# Mutating a minibinder against a bacterial oxidoreductase

The target was a bacterial SDR family NAD(P)-dependent oxidoreductase.

Target sequence: MPAFEWVHVQLHQQKGMISLSPPTICNSAVFSTVETAVKHFGRLDIVVNNAGIMTMGMIEELNESDARKLMDTNFFGALWVCQAVMPYLRSQRSGHIIQITSIGAIISGPMSGIYSASKFALEGMSEALAKEAEHFGVKLTMVEPGGYWTDLYTSMSYSNPLDSYGTLRDELAKQYSEDSVDSDPSLAAEALMKLVASNNPPLRLILGSMVYDLAMDTLKARMATWEEWEAVSRASEKAIPAPERYGV

Starting binder: MVKFYEISASGKDEKDEESLEKKLSDEFYKILRKDQKLLDKGVNIILTISRERKDDVYTITLRFAVFKI

Predicted structure:
């Protein structure tokens, strides 16, 4: 009958495998890193794209270098990981890509515009990839955590602050001095393990009760606007006859 | 830099599989928290899970690599 045999923990560390980490992210470095991991494991089962940075500023205040660097990390970095892992997952006909996106991929707000742009782009790409990967039995989940507001306030870049935004900036800072809810890393790890164990994981998973409600309200408002203008939208199709060159 | 980890949990019966998975989840979290640079710096993770039964022992093993882009 059962006897209790408990956890045997074994750590394997290999220093110096990736000793060159350039300031800019290029796809060849990502491909090499993934290849190294596959050589160590022999297969891939779960891929977590979590790397990202935050750059804060009103859209008018952003400098080009910071904006490009954020997109390179948050979007292109994740794209290259996906490209690097897909041959292995496709060949296995199994695997699960977990994209750590953000509630900022559903909602955008003042100061977070470039960050949200990167996370919206990530979700656009990820939704397409999910459909492509499904052909090979490969799963994809976008995990949408909240808890930004504290990080946004404390990590803000003001490379080119404009006085015209001072009142708005003060209002945002006042909102942050109230009770804010950060994501609990232990709950994020627990959610990851639940996703890995699921036979039918969702395409999208929001983390956080308050951010869930905010996302739902935002989406409902967006749908309400589309419904208000439905007649105009539908009339545009009826008012535009097909070009004669489509005649089959 | 890539860091590699291996953790496992074992039991005599699979009726404790949920308990073993919870143990692995807790240990996985502890490893990521011990290396604050890995969690707080937005690292990527690649992992594999294997399940093995040998004699009367059921073992779940989690192997993972942590890397930065």
């Amino acid at each position: 009958m059962p006897a209790f045999e408990w956890v045997h923990v074994q750590l394997h560390q290999q220093k110096g495998m990736i000793s060159l980490s350039p300031p800019t992210i290029c796809n060849s470095a990502v491909f090499s890193t993934v290849e190294t991991a596959v050589k160590h494991f022999g297969r891939l089962d779960i891929v977590v794209n979590n790397a990202g940075i935050m750059t804060m500023g009103m859209i008018e205040e952003l400098n080009e270098s910071d904006a490009r660097k954020l997109m390179d990390t948050n979007f292109f970095g994740a794209l290259w990981v996906c490209q690097a892992v897909m041959p292995y997952l496709r060949s296995q006909r199994s695997g699960h890509i977990i994209q750590i996106t953000s509630i900022g991929a559903i909602i955008s707000g003042p100061m977070s515009g470039i960050y949200s742009a990167s996370k919206f782009a990530l979700e656009g790409m990820s939704e397409a990839l999910a459909k492509e990967a499904e052909h090979f039995g490969v799963k994809l989940t976008m995990v949408e955590p909240g808890g930004y507001w504290t990080d946004l306030y404390t990590s803000m870049s003001y490379s080119n602050p404009l006085d015209s935004y001072g009142t708005l900036r003060d209002e945002l800072a006042k909102q942050y001095s109230e009770d804010s809810v950060d994501s609990d890393p232990s709950l994020a790890a627990e959610a990851l393990m639940k996703l890995v164990a699921s036979n039918n994981p969702p395409l999208r998973l929001i983390l956080g009760s308050m951010v869930y409600d905010l996302a739902m309200d935002t989406l409902k408002a967006r749908m309400a606007t589309w419904e208000e203008w439905e007649a105009v939208s539908r009339a545009s199709e009826k008012a535009i006859p097909a070009p004669e060159r489509y005649g089959v | 830099m890539v860091k590699f980890y291996e953790i496992s949990a074992s039991g005599k019966d699979e009726k404790d599989e949920e308990s073993l998975e919870k143990k692995l989840s807790d240990e996985f979290y502890k490893i990521l928290r011990k290396d604050q640079k890995l969690l707080d710096k937005g690292v990527n993770i690649i992992l594999t899970i294997s399940r093995e039964r040998k004699d009367d022992v059921y073992t779940i093993t989690l192997r993972f690599a942590v890397f930065k882009i």

None of these binders was made or assayed, so every structure and binding effect is a prediction.

## 1. N44D+I45R

Of the starting design and the N44D+I45R variant, the starting design was predicted to bind far better. In the binder's second strand, N44 had hydrogen-bonded to the backbone of target N50 and A51, while I45 paired with target V48. The variant could not be placed reliably on the target. Either new charge may have disrupted this strand pairing.

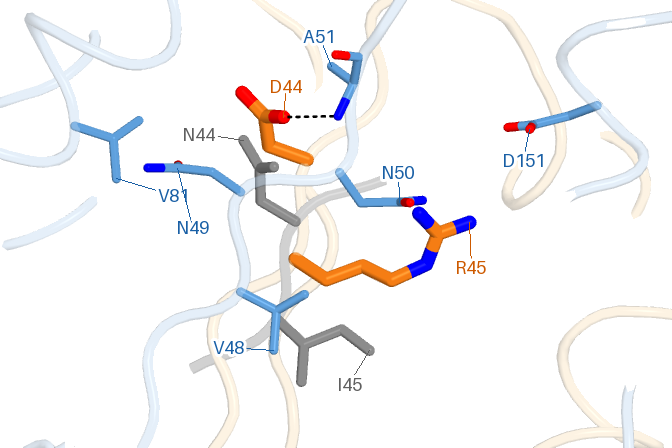
N44D+I45R near target V48, N50 and A51, with old side chains gray, new ones orange and target residues blue. Dashes in these pictures mark polar contacts in a single prediction; only those that persist from model to model count as bonds in the text.

## 2. F28N+R33I

F28N+R33I was judged neutral for predicted binding and was not kept. Position 28, in the binder's first helix, had no consistent target contact as either residue. R33 had grazed target P185, whereas I33 rested against target A189. The binder shifted, gaining some contacts and losing others, which perhaps cancelled out.

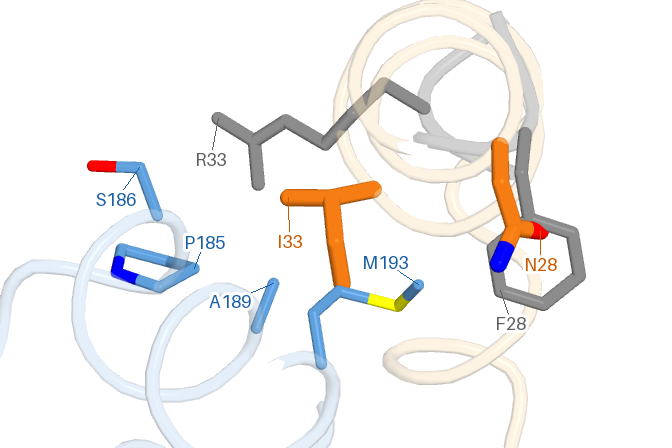
F28N+R33I near target P185, A189 and M193, with the old binder overlaid on the new pose.

## 3. E21L+V43P+L47M

E21L+V43P+L47M seemed to enhance predicted affinity and became the running best. In the first helix, E21 had made no lasting contact, but leucine brushed target M193 and A197, nonpolar neighbors that plausibly suited it better. P43 preserved the backbone hydrogen bond to target N50, and M47 preserved the pairing with target D45 and I46. No single mutation could be credited.

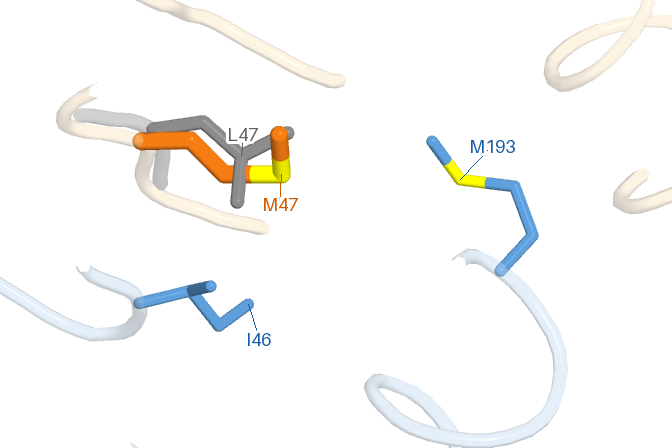
L47M with target I46 and M193.

## 4. S25N+N44K

The predicted effect of S25N+N44K was much weaker binding. Binder S25 had touched target E190 and M193, while N25 reached only M193. K44 lay against target N49 and V81, without asparagine's hydrogen bonds to the target backbone, and the binder moved. Losing those bonds was a plausible cause, though S25N may have contributed.

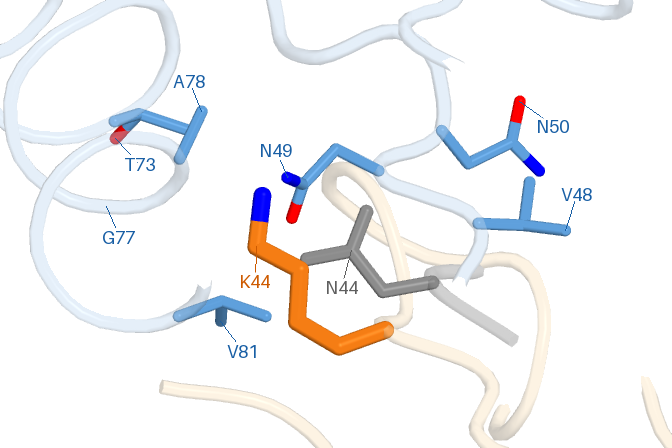
N44K with target N49, N50 and V81.

## 5. S25G

For S25G, binding was expected to rise, and this variant became the running best. Serine had sat against target E190 and M193, whereas glycine only skimmed A189 and M193. Contacts were also lost elsewhere, so they did not explain the gain. Removing the side chain may have eased crowding between the binder and target helices.

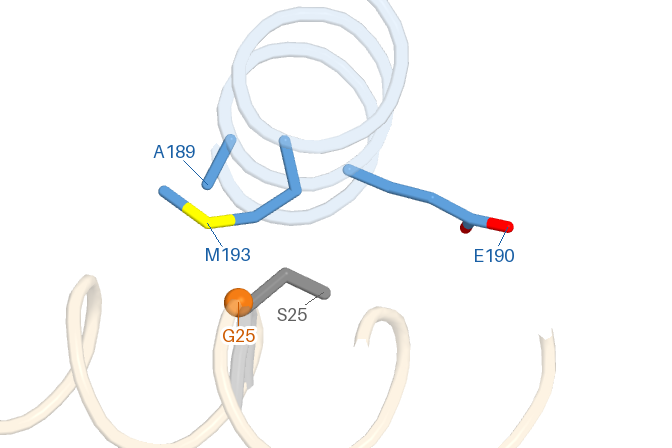
S25G with target A189, E190 and M193.

## 6. L38N+N44W

With L38N+N44W, the modelled hold on the target weakened sharply. Position 38, in the binder's second helix, stayed clear of the target. W44 hydrogen-bonded to target N49 and touched A51, G77 and V81, but asparagine's bonds to the backbone of target N50 and A51 vanished and the binder shifted. A large ring apparently could not replace a small, well-placed amide, although L38N might also have unsettled the fold.

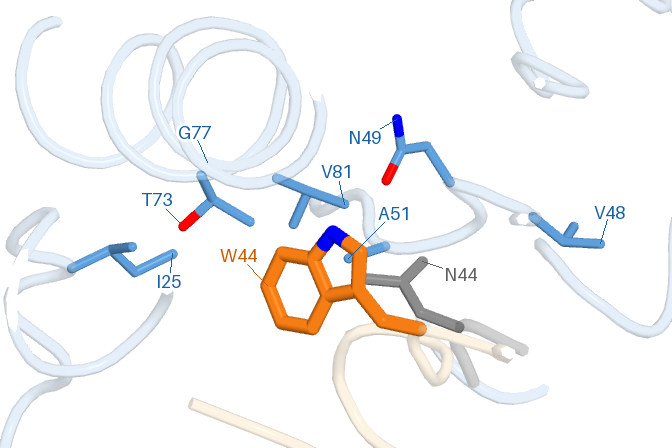
N44W with target N49, A51, G77 and V81.

## 7. T48V+S50D

Between the running best and T48V+S50D, the variant was the better predicted binder and was carried forward. Binder V48 touched target F41 and R43, just as threonine had, and neither S50 nor D50 made a persistent contact. The unchanged contacts left the reason open. A methyl in place of a hydroxyl may have suited target F41, or aspartate may have complemented the positive charge of target R43.

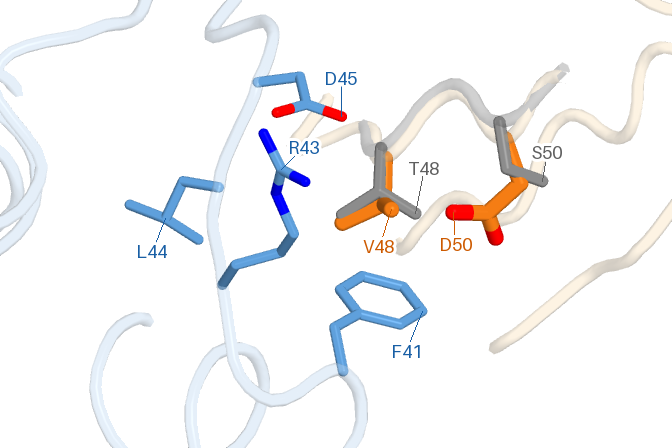
T48V+S50D with target F41, R43 and D45.

## 8. V2I+I45L+I46L

The predicted effect of V2I+I45L+I46L was neutral, and the running best stood. Near the binder's N terminus, I2 added target A37 to valine's contact with T33. L45 kept the pairing with target V48. Binder L46 retained target V34 and V47 but exchanged A37 and F41 for L44. These hydrophobic sites appeared to tolerate modest changes of shape.

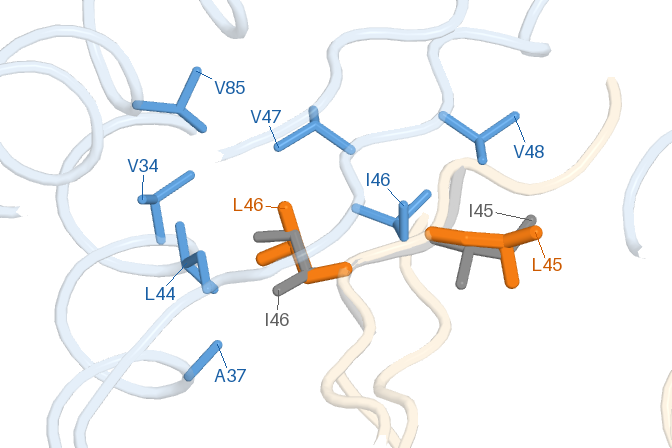
I45L+I46L with target V34, L44, V47 and V48.

## 9. I45M+V48Y

I45M+V48Y appeared to diminish modelled affinity. M45 paired with target V48 as isoleucine had. Binder Y48 kept valine's contacts with target F41 and R43, added L44 and D45, and hydrogen-bonded to the R43 backbone. However, binder I46 lost target A37, F41 and V47. The bulky tyrosine may have gained its contacts at this neighbor's expense, though I45M was not assessed alone.

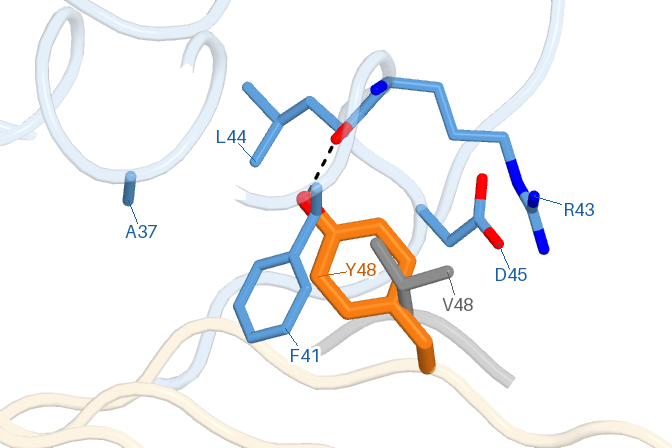
V48Y with target F41, R43, L44 and D45.

## 10. F4L+L62H+F67V

The computed result of F4L+L62H+F67V was weaker binding. In the binder's first strand, L4 kept target A37, H40 and F41 but lost T36. In the third strand, H62 gave up leucine's contact with target M193, while V67 added target V30 and V34 to T33 and V81. Two smaller side chains and a more polar one may have buried less hydrophobic surface, but their effects could not be separated.

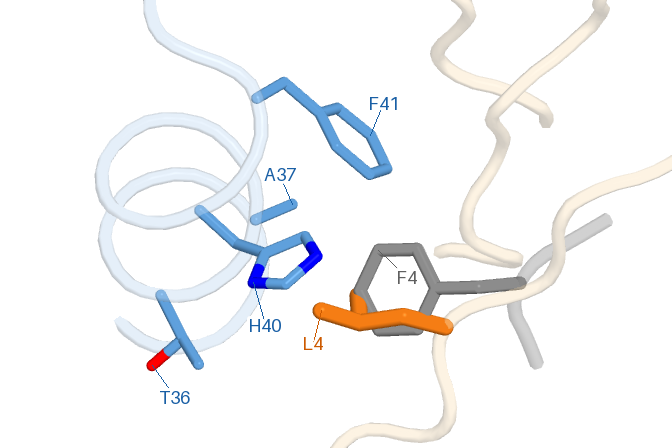
F4L with target T36, A37, H40 and F41.

## 11. V2I

For V2I alone, binding was expected to hold, and valine was retained. Isoleucine again reached target A37 as well as T33. One extra carbon at the binder's loose end seemed to be worth little.

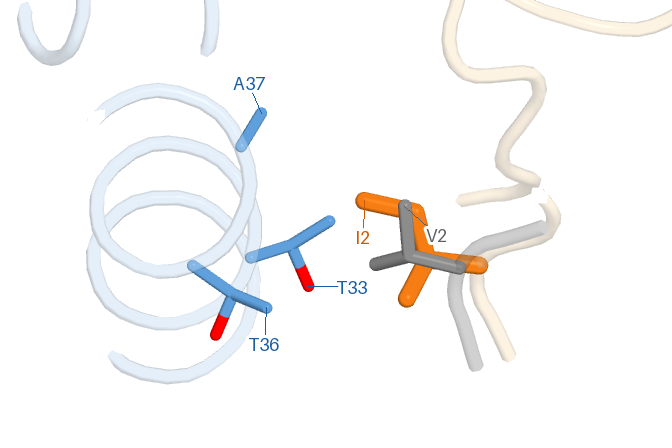
V2I with target T33 and A37.

## 12. I46R+I49M

With I46R+I49M, predicted binding dropped steeply. Binder R46 kept target A37 and V47 and hydrogen-bonded to the backbone of target V48, but lost V34 and F41. M49 retained the backbone bond to target D45 and the contact with V196, while losing target I46. The binder also shifted. Placing a charge among hydrophobic side chains was the likelier problem, since burying it means stripping away water.

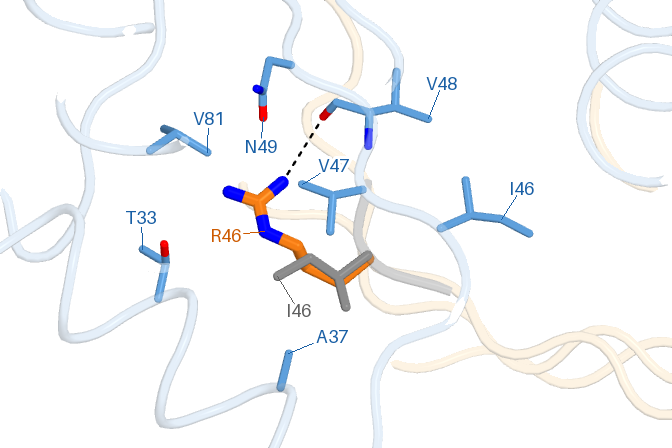
I46R with target A37, V47 and V48.

## 13. K37R+I46L+I49F

Compared with the running best, K37R+I46L+I49F was predicted to bind better, and it took over. Position 37, in the second helix, stayed off the target. Binder L46 again swapped target A37 and F41 for L44. F49 kept target D45 and V196 and exchanged target I46 for A197, while binder L39 and P43 gained backbone bonds to target T154 and A51. Because I46L had appeared in a neutral variant, the added hydrophobic bulk of F49 was a tempting but unproven explanation.

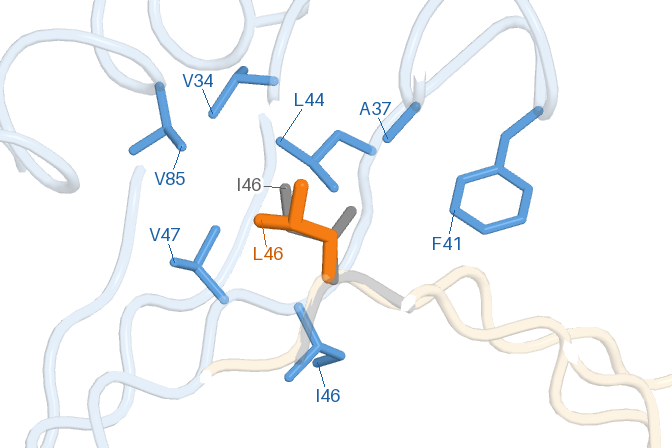
I46L with target V34, L44 and V47.

## 14. V2N+L21A

V2N+L21A was judged unfavorable for predicted binding. Binder N2 replaced valine's nonpolar contact with target T33 by a hydrogen bond to that residue's backbone. L21 had nestled against target M193 and A197, whereas alanine only brushed M193. Binder P43 also lost its bond to target A51. Reduced hydrophobic contact at either mutated site could have been responsible.

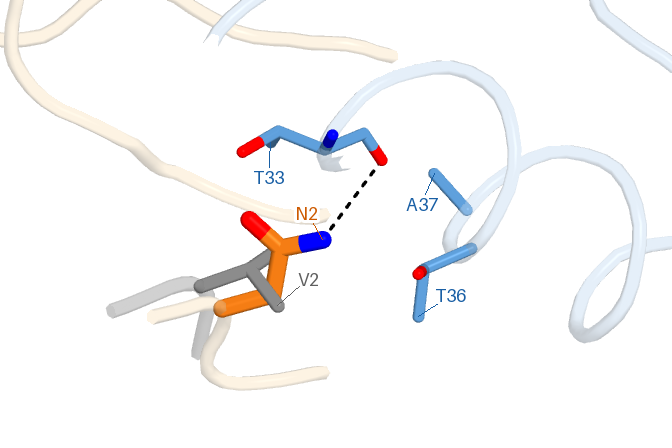
V2N with target T33, T36 and A37.

## 15. V2I+D26R+I45L

V2I+D26R+I45L seemed to leave predicted affinity intact and was not adopted. I2 again added target A37, and L45 still paired with target V48. In the first helix, D26 had only grazed target S186, whereas R26 formed a salt bridge with target E190. Surface salt bridges compete with water, which may explain why this one brought no evident gain.

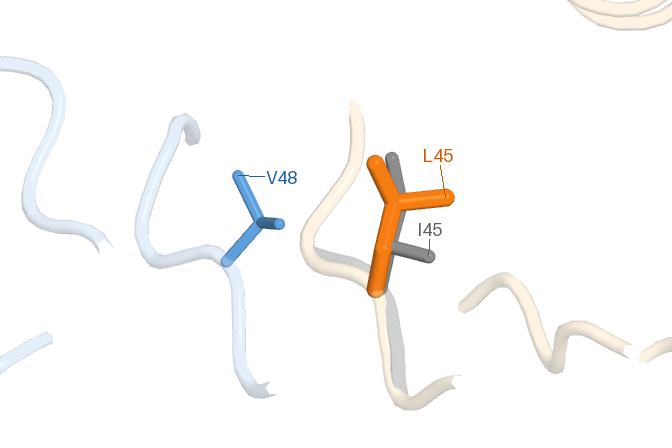
I45L with target V48.

## 16. V2I+Q36A+I45L

The expected effect of V2I+Q36A+I45L was neither stronger nor weaker binding, so the running best stayed. I2 and L45 behaved as before, and position 36, in the second helix, had no stable target contact as either residue. Binder L24, M47 and I69 gained contacts, while P43 lost its bond to target A51, changes that may have offset each other.

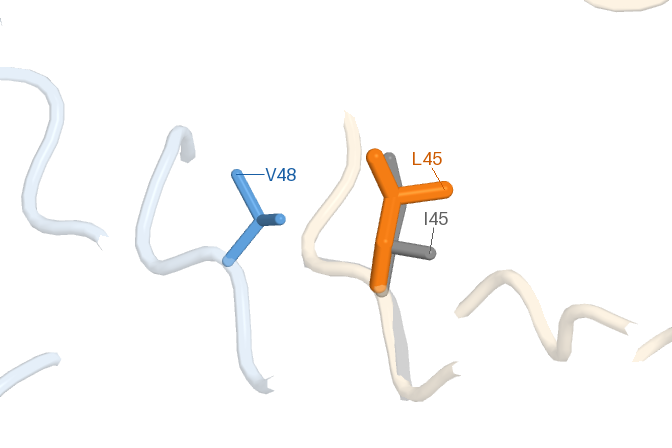
I45L beside target V48.

## The final design

The overall best was variant 13, predicted to bind far better than the starting design. It carried E21L+S25G+K37R+V43P+I46L+L47M+T48V+I49F+S50D.

Final binder: MVKFYEISASGKDEKDEESLLKKLGDEFYKILRKDQRLLDKGPNILMVFDRERKDDVYTITLRFAVFKI

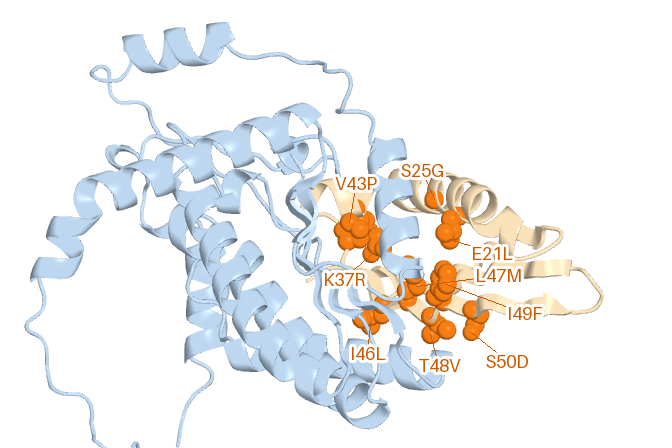
The final complex, with the target pale blue, the binder pale orange and side chains that differ from the start as orange spheres.

## What this target wants

The predictions favored a binder whose second strand paired with the target strand from D45 to V48. Binder N44 capped this pairing by hydrogen-bonding to the backbone of target N50 and A51, and every variant that replaced it fared much worse, though each carried a second mutation. Along the strand, the favored binder residues were hydrophobic: isoleucine or leucine at 45 and 46, methionine at 47, a compact valine at 48, and phenylalanine at 49 against target V196 and A197. In the final model, binder D50 formed a salt bridge with target R43.

Hydrophobic contacts flanked the strand. On one side, binder F4 met target A37, H40 and F41, and binder F67 met target T33 and V81. On the other, binder L21, F28 and L62 gathered around target M193, with glycine favored at binder position 25, the only gain traced to a single mutation.

The predictions argued against replacing binder N44, putting charge at 45 or 46, enlarging 48, or trimming the flanking hydrophobic side chains. Extra contacts alone were a poor guide, since several variants gained them without any improvement in predicted binding.